# Designing a minibinder for a GntR-family regulator

This site, on a GntR-family transcriptional regulator from Bacillota, poses a problem of mixed chemistry. Its largely helical surface sets aromatic and aliphatic side chains among acids and bases, so a binder must cover nonpolar patches while accommodating the charges beside them.

Target sequence: MILETGKKLTSKRLYQILKEEIIKLHLRPGLSISEKGISEKFDVSRTPVREAFLLLSQEGLLDVYPQKGTFVSLIDLDAVEEARFLREHVERAVVKLACNEFPEEKMFFLEMNLKVQKMCMDKNDYTGFFQADEEFHKTIFEGCNKKRNLGYNLSS

Starting minibinder, 76 residues: MAYEKLKELIEEYKEIVEEAMKKLGGKKVKRLSYEEQQKLDDEEFKKKINKIILEYALYIIDVLLDGKKEFKEENQ

The predicted pose of the binder on its target:
């Protein structure tokens, strides 16, 4: 469970929740949302909502139109391609760092993650598949990160 | 060692992604403008996005399996 019971929603947590809803297409591109609506849904004041909306707008996930409303941004395939290119650069560096030192715990997680991915594909559960796929790459990155936490000096 | 086990897992990952791509038709995704994206119904839109993500995964799998594959081709 992402949310912890009994904690107040901060703008950072609300931002994370809304970002996931947009990425998972529960809040589809083009959908109109409002600070009031979100404030009521999550039972929070408008201030953390406004802060979350600002962050999402700065990332291109929301489009704010004065006097017309706020909308979930349409997908810009050129921006997706640019993000893909940047991630490729990072993943290439990660491969170089993973040669001899990858935690056994994370290795086990990758094995289990692939079983989840296969199950999702067998059921045509693409949402679950892409969630597991994101975790797969994150785990590879984190497994190499023990060396990378000392900066980008680890190149071979 | 750890790299070789990781490579085995990445190859298994590649097989899973390739099967998923076959289920989605196996063709590259045509680029769509914002206006064209707005006209797609929900199922067509999700299918297009899923294919883009799978194409990206296939590319990254190649990078993970061979960290110098593109440099090898450039340096003939």
């Amino acid at each position: 469970m992402i949310l912890e019971t009994g904690k107040k929603l901060t703008s950072k947590r609300l931002y994370q929740i809304l970002k996931e809803e947009i990425i998972k297409l529960h809040l589809r591109p083009g959908l109109s949302i409002s600070e009031k609506g979100i404030s009521e849904k999550f039972d929070v004041s408008r201030t953390p909502v406004r802060e979350a909306f600002l962050l999402l707008s700065q990332e291109g996930l929301l489009d704010v139109y004065p006097q017309k409303g706020t909308f979930v941004s349409l997908i810009d395939l050129d921006a997706v391609e640019e993000a893909r290119f940047l991630r490729e650069h990072v993943e290439r560096a990660v491969v170089k760092l993973a040669c001899n030192e990858f935690p056994e715990e994370k290795m086990f997680f990758l094995e289990m993650n692939l079983k989840v991915q296969k199950m999702c594909m067998d059921k045509n559960d693409y949402t679950g598949f892409f969630q597991a796929d994101e975790e797969f790459h994150k785990t590879i990155f984190e497994g190499c990160n023990k060396k990378r936490n000392l900066g980008y000096n680890l190149s071979s | 060692m750890a790299y070789e086990k990781l490579k085995e897992l990445i190859e298994e990952y590649k097989e899973i992604v390739e099967e998923a791509m076959k289920k989605l038709g196996g063709k590259k995704v045509k680029r769509l403008s914002y206006e064209e994206q707005q006209k797609l119904d929900d199922e067509e839109f999700k299918k297009k996005i899923n294919k883009i993500i799978l194409e990206y995964a296939l590319y990254i799998i190649d990078v993970l399996l061979d960290g110098k594959k593109e440099f090898k081709e450039e340096n003939q």

Every structure and binding outcome here comes from computation rather than experiment. Each mutant is made from the best design so far and compared with it, and all swaps are in the binder.

## Helix 3, helix 2 and the loop between them

Carrying Lys48→Tyr, the binder is predicted to bind far better than the starting design. The helix 3 lysine has no stable partner, whereas tyrosine rests against target Ile75, plausibly giving that nonpolar side chain better cover. Binder Leu6, Tyr56 and Ile60 also gain contacts. Tyr48 is carried forward.

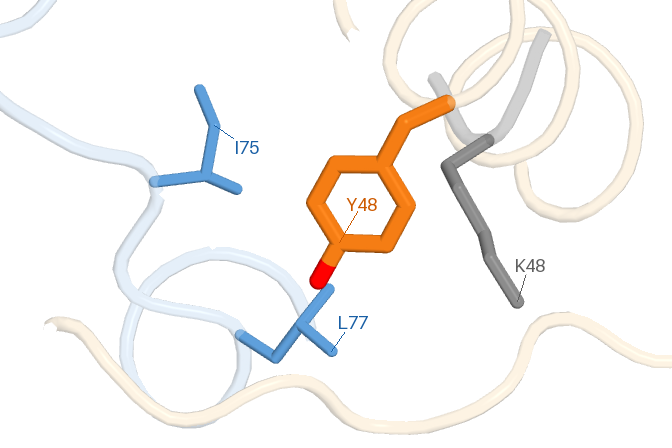
Lys48→Tyr beside target Ile75 and Leu77, with the old side chain gray, the new one orange and target residues blue. Throughout, dashed lines are the polar contacts of just the one model drawn; the discussion ignores those that don't recur across predictions.

Following Tyr34→Glu in helix 2 and Leu64→Ile in helix 3, predicted affinity falls sharply. Glutamate only grazes target Leu74, where tyrosine packs, and isoleucine keeps target Val95 but loses Glu91. The salt bridge from binder Arg31 to target Asp78 also goes. Poorer packing at either position could be responsible.

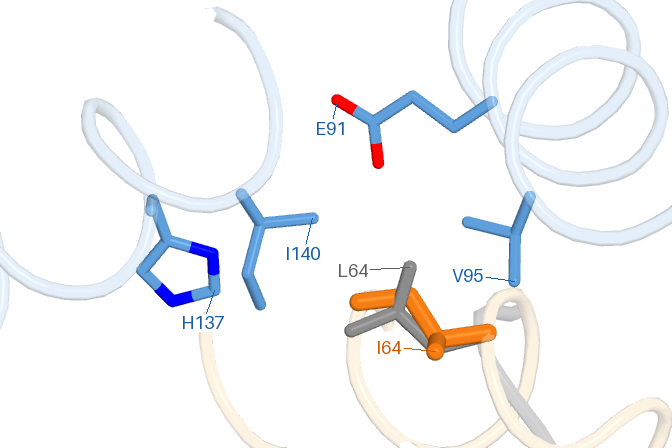
Leu64→Ile with target Glu91, Val95, His137 and Ile140.

In the model, the loop swap Leu40→Asp seems to diminish affinity greatly. A salt bridge to target Arg28 replaces a backbone hydrogen bond to the same residue, but binder Tyr48 leaves target Ile75 and binder Arg31 loses its pairing with target Glu81. The new charge pair apparently fails to repay those losses.

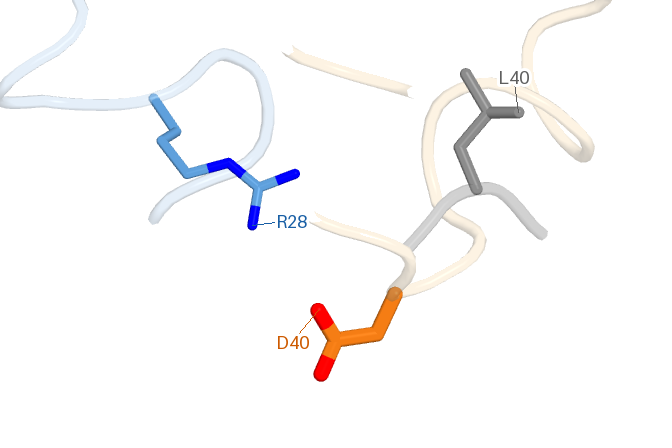
Leu40→Asp near target Arg28, with the old binder laid onto the new pose.

## The faces of helices 1 and 3

In terms of predicted binding, Leu24→Tyr with Tyr59→Asp is a large step backward. Either residue at 24 lies against target Tyr126. At 59, tyrosine touches target Arg84 and hydrogen-bonds to Glu88, while aspartate scarcely reaches that glutamate. Placing one acid near another is a plausible cost, though the swaps are not tested separately.

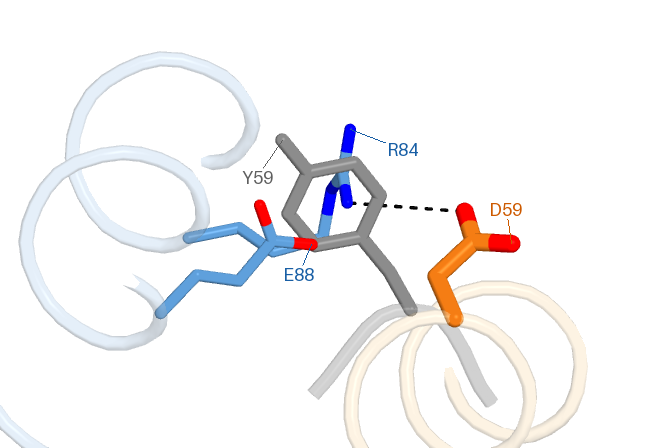
Tyr59→Asp with target Arg84 and Glu88.

With Tyr13→Asp and Ile60→Tyr, the binder is severely impaired in computed binding. Binder Tyr13 hydrogen-bonds to target Asp133 and His137; aspartate bonds to Gln117 instead and sits close to the like charge of Asp133. Binder Tyr60 gains a hydrogen bond to target Glu91 but lacks isoleucine's contact with Arg87, and the pose shifts. Repulsion at 13, bulk at 60 or both may be at fault.

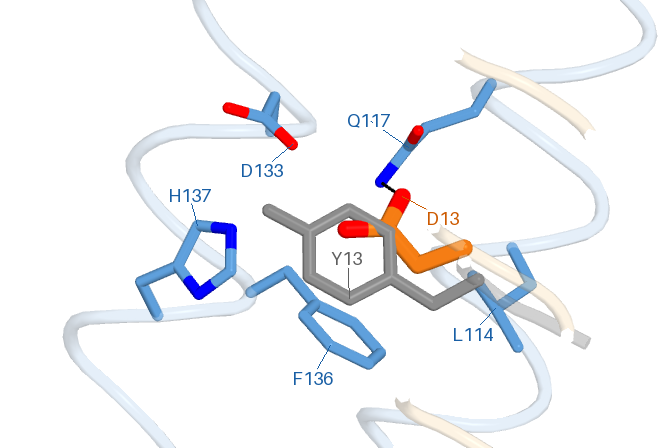
Tyr13→Asp among target Leu114, Gln117, Asp133, Phe136 and His137.

After Phe45→Glu and Ile53→Arg, modelled affinity increases over the best design so far. Glutamate gives up the ring's packing against target Pro29, Leu74 and Ile75 and merely brushes Arg28 and Pro29. Arginine, like isoleucine, leans on target Phe130. Binder Arg31, Gln37 and Leu40 lose polar links too, so the contacts do not explain the gain. Both swaps are carried forward.

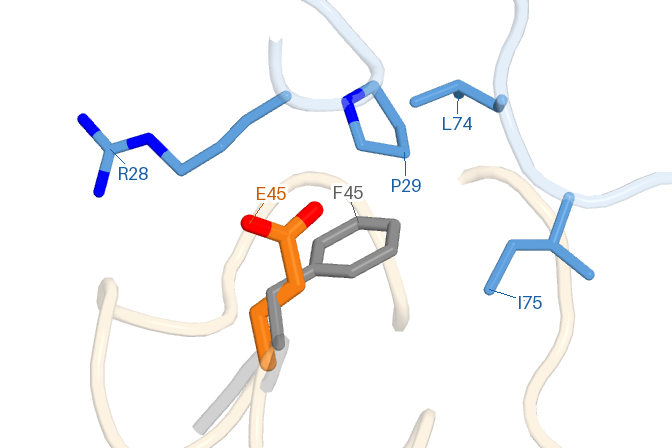
Phe45→Glu with target Arg28, Pro29, Leu74 and Ile75.

Tyr13→Ala with Lys68→Leu is predicted to enhance affinity. Alanine forfeits the tyrosine's hydrogen bonds and retains only target Phe136, which binder Ile10 now also reaches, while binder Ile60 gains target His137. Position 68 trades target Cys99 for Val95, a natural partner for leucine. This nonpolar packing may outweigh the lost bonds, but neither swap can take the credit alone. Both are kept.

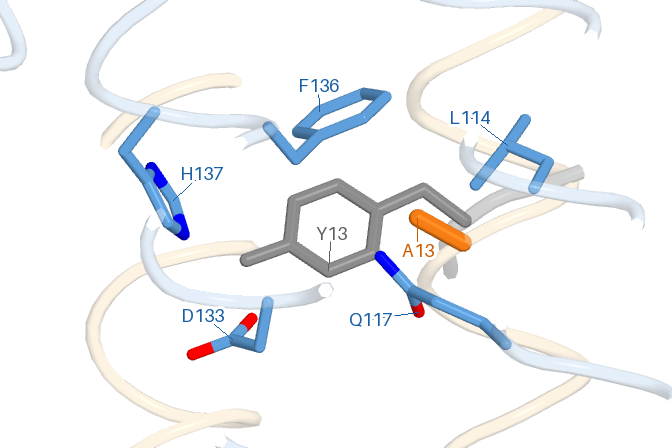
Tyr13→Ala among target Leu114, Gln117, Asp133, Phe136 and His137.

For computed binding, Gln38→Leu with Ile60→Met is neither a gain nor a loss. Position 38 has no lasting target contact in either form. Methionine keeps target Arg87 and Glu91 but drops His137, suggesting that a flexible nonpolar chain can stand in for isoleucine. Neither swap is retained.

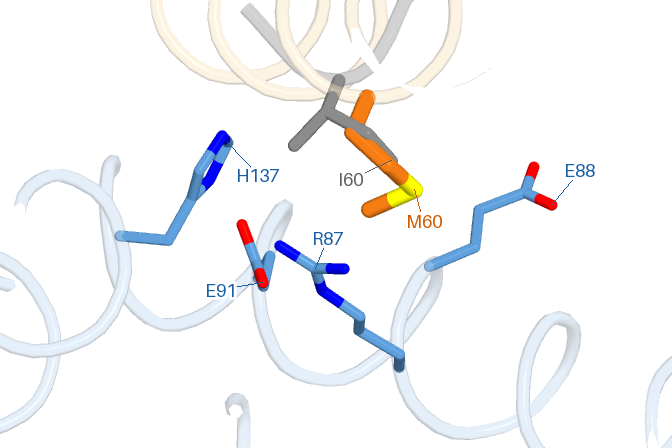
Ile60→Met with target Arg87, Glu88, Glu91 and His137.

## Around target Met121, Tyr126 and Phe130

The mutant carrying Ala20→Tyr and Gln38→Leu is essentially unchanged in predicted binding. Alanine meets only target Met121; tyrosine adds Tyr126, Phe129 and a hydrogen bond to Asn124. Binder Leu38 just skims target Leu74. The contacts leave it unclear why the larger footprint brings no benefit, and the swaps are set aside.

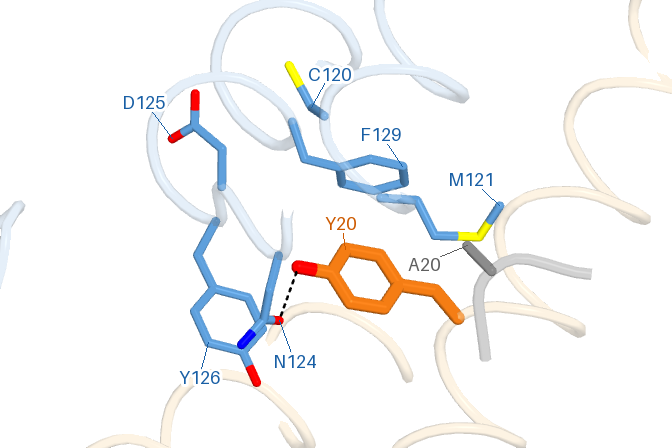
Ala20→Tyr with target Met121, Asn124, Tyr126 and Phe129.

Expected affinity is maintained following Ile49→Leu and Arg53→Leu. Binder Ile49 has no steady partner in the best design so far, while leucine reaches target Leu25, Arg28 and Pro29. Leucine at 53 keeps target Phe130 and adds Leu25. Extra packing in this area seems to count for little, and neither swap is kept.

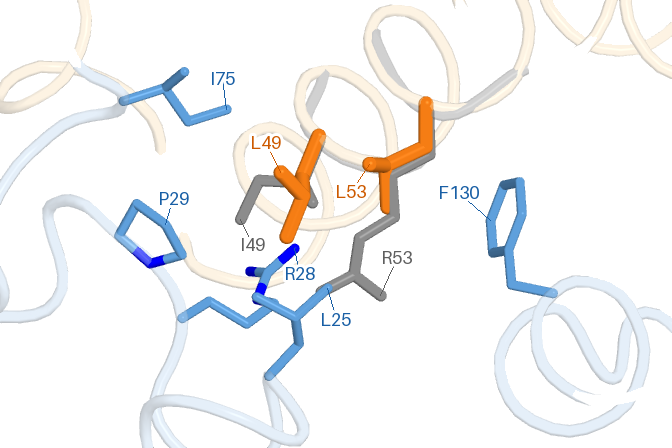
Arg53→Leu and Ile49→Leu near target Leu25, Arg28, Pro29 and Phe130, with the old binder laid onto the new pose.

Arg53→Tyr seems to leave modelled affinity intact. The ring preserves the contact with target Phe130 and extends to Arg28. The position apparently does not depend on a positive charge, since arginine's hydrocarbon stem and an aromatic ring can each lie against phenylalanine. Arg53 stays in the binder.

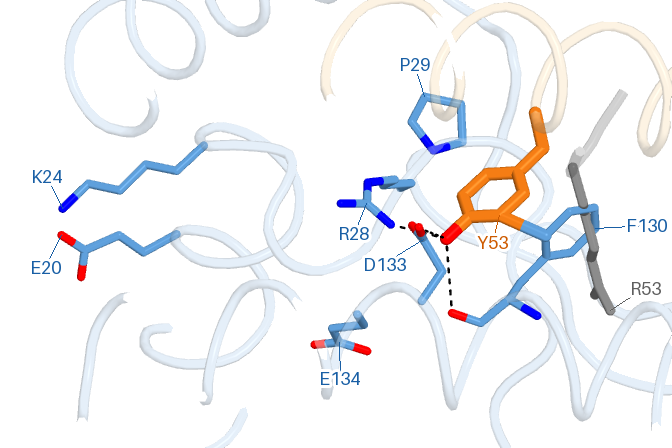
Arg53→Tyr with target residues including Arg28 and Phe130.

## Along target Arg84 to Leu114

In predicted binding, Leu9→Val with Tyr56→Trp is level with the best design so far. The shorter valine holds target Leu114 but loses Met107, Leu110 and Glu111. Tryptophan lies against target Arg84 and Arg87, as tyrosine does. Both swaps may be tolerated, or their effects may cancel; neither is adopted.

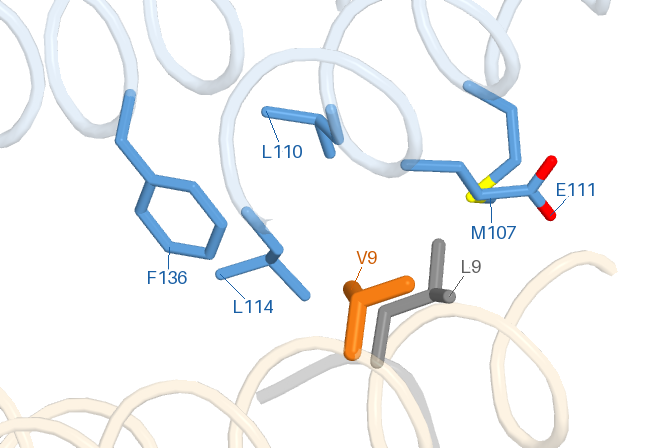
Leu9→Val with target Met107, Leu110, Glu111 and Leu114.

Bearing Tyr59→Lys and Ile60→Met, the binder is about unchanged in computed binding. Lysine loses the contact with target Arg84 and the hydrogen bond to Glu88, which it hardly touches. Methionine exchanges target His137 for Glu88. The swaps are not kept, but they suggest that the Asp59 mutant suffers from something beyond loss of the ring, perhaps its charge.

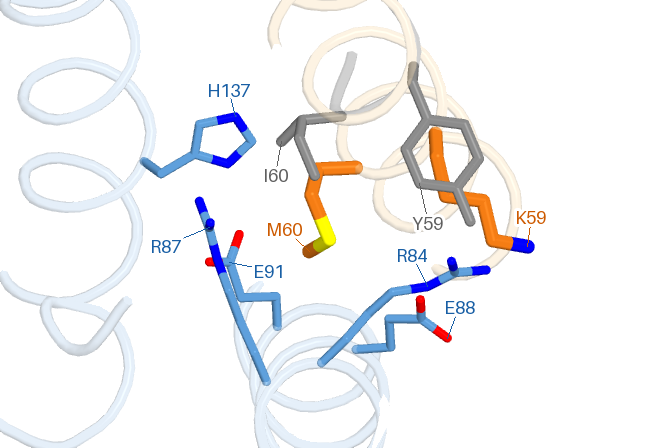
Ile60→Met and Tyr59→Lys with target Arg84, Arg87, Glu88, Glu91 and His137.

Following Tyr3→Ile and Arg53→Leu, predicted affinity holds steady. Isoleucine takes over the contact with target Cys99, and leucine the one with Phe130. Nonpolar surface seems sufficient at both places, and the best design so far stands.

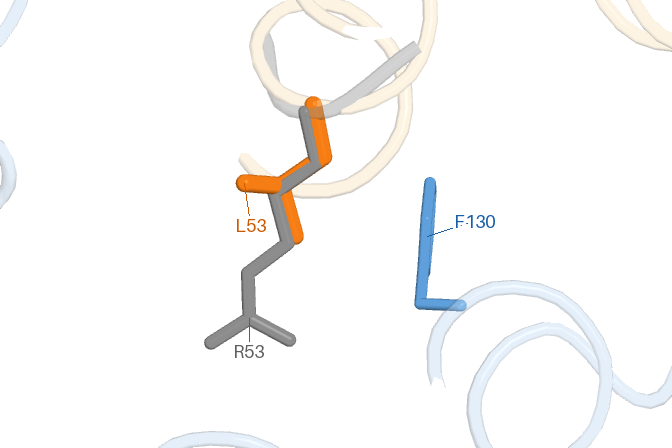
Arg53→Leu beside target Phe130, with the old binder laid onto the new pose.

Leu9→Ile appears to preserve computed affinity. Isoleucine retains target Met107, Leu110, Glu111 and Leu114 and adds Phe136. This mostly hydrophobic patch seems to accept either isomer, and the binder keeps leucine.

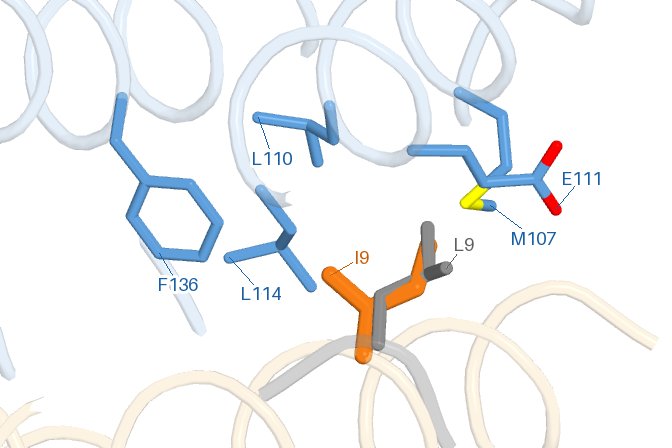
Leu9→Ile with target Met107, Leu110, Glu111, Leu114 and Phe136.

## The surface of helix 2

For modelled binding, Tyr34→His is neither an advance nor a setback. Binder Tyr34 no longer makes steady contact with the target in the best design so far, and histidine makes none either, which probably explains the tolerance. The swap is not carried forward.

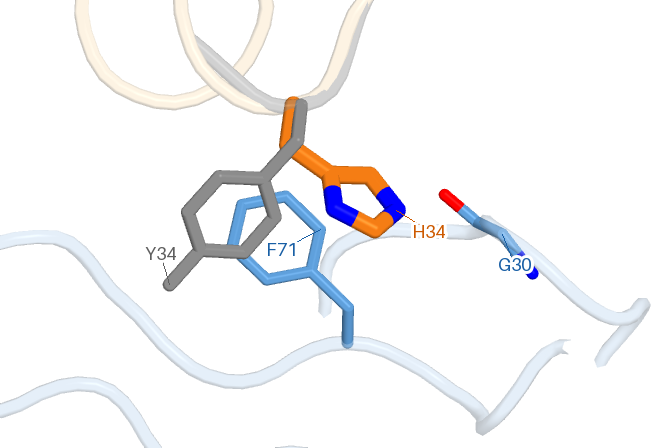
Tyr34→His with target Gly30 and Phe71, with the old binder laid onto the new pose.

## The whole interface

The best design overall combines Tyr13→Ala, Phe45→Glu, Lys48→Tyr, Ile53→Arg and Lys68→Leu, and is predicted to bind far better than the start, with a confidently modelled interface.

Final sequence: MAYEKLKELIEEAKEIVEEAMKKLGGKKVKRLSYEEQQKLDDEEEKKYINKIRLEYALYIIDVLLDGLKEFKEENQ

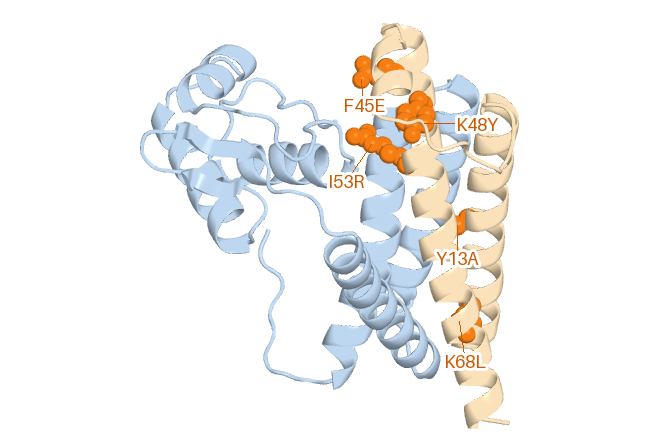
The final complex, with the target pale blue, the binder pale orange and side chains that differ from the start as orange spheres.

The predictions favor an interface carried by binder helices 1 and 3. On helix 1, aliphatic Leu6, Leu9, Ile10 and Ile16 cover the target surface around Met107, Leu114 and Phe136. A small alanine serves at 13, at least alongside Leu68.

On helix 3, they favor hydrocarbon surface at 53 and 54 against target Phe130, an aromatic ring at 56 against target Arg84 and Arg87, and aliphatic chains at 60, 63, 64 and 68 along target Glu88 to Val95. Complementary charges accompany this packing: binder Lys5 pairs with target Glu111, and binder Glu70 with target Arg92 and Lys96. Tyrosine at 48 gives a large predicted gain when introduced, although it is not among the final contacts.

The predictions argue against aspartate at binder position 40. Less certainly, because the evidence comes from paired swaps, they disfavor acids at 13 and 59 near target Asp133 and Glu88, glutamate at 34 while it faces target Leu74, and the accompanying Tyr60, Tyr24 and Ile64. They favor compatible charge and aliphatic packing on the two main helices, and offer no clear reward for extra contacts at 20, 49 or 53.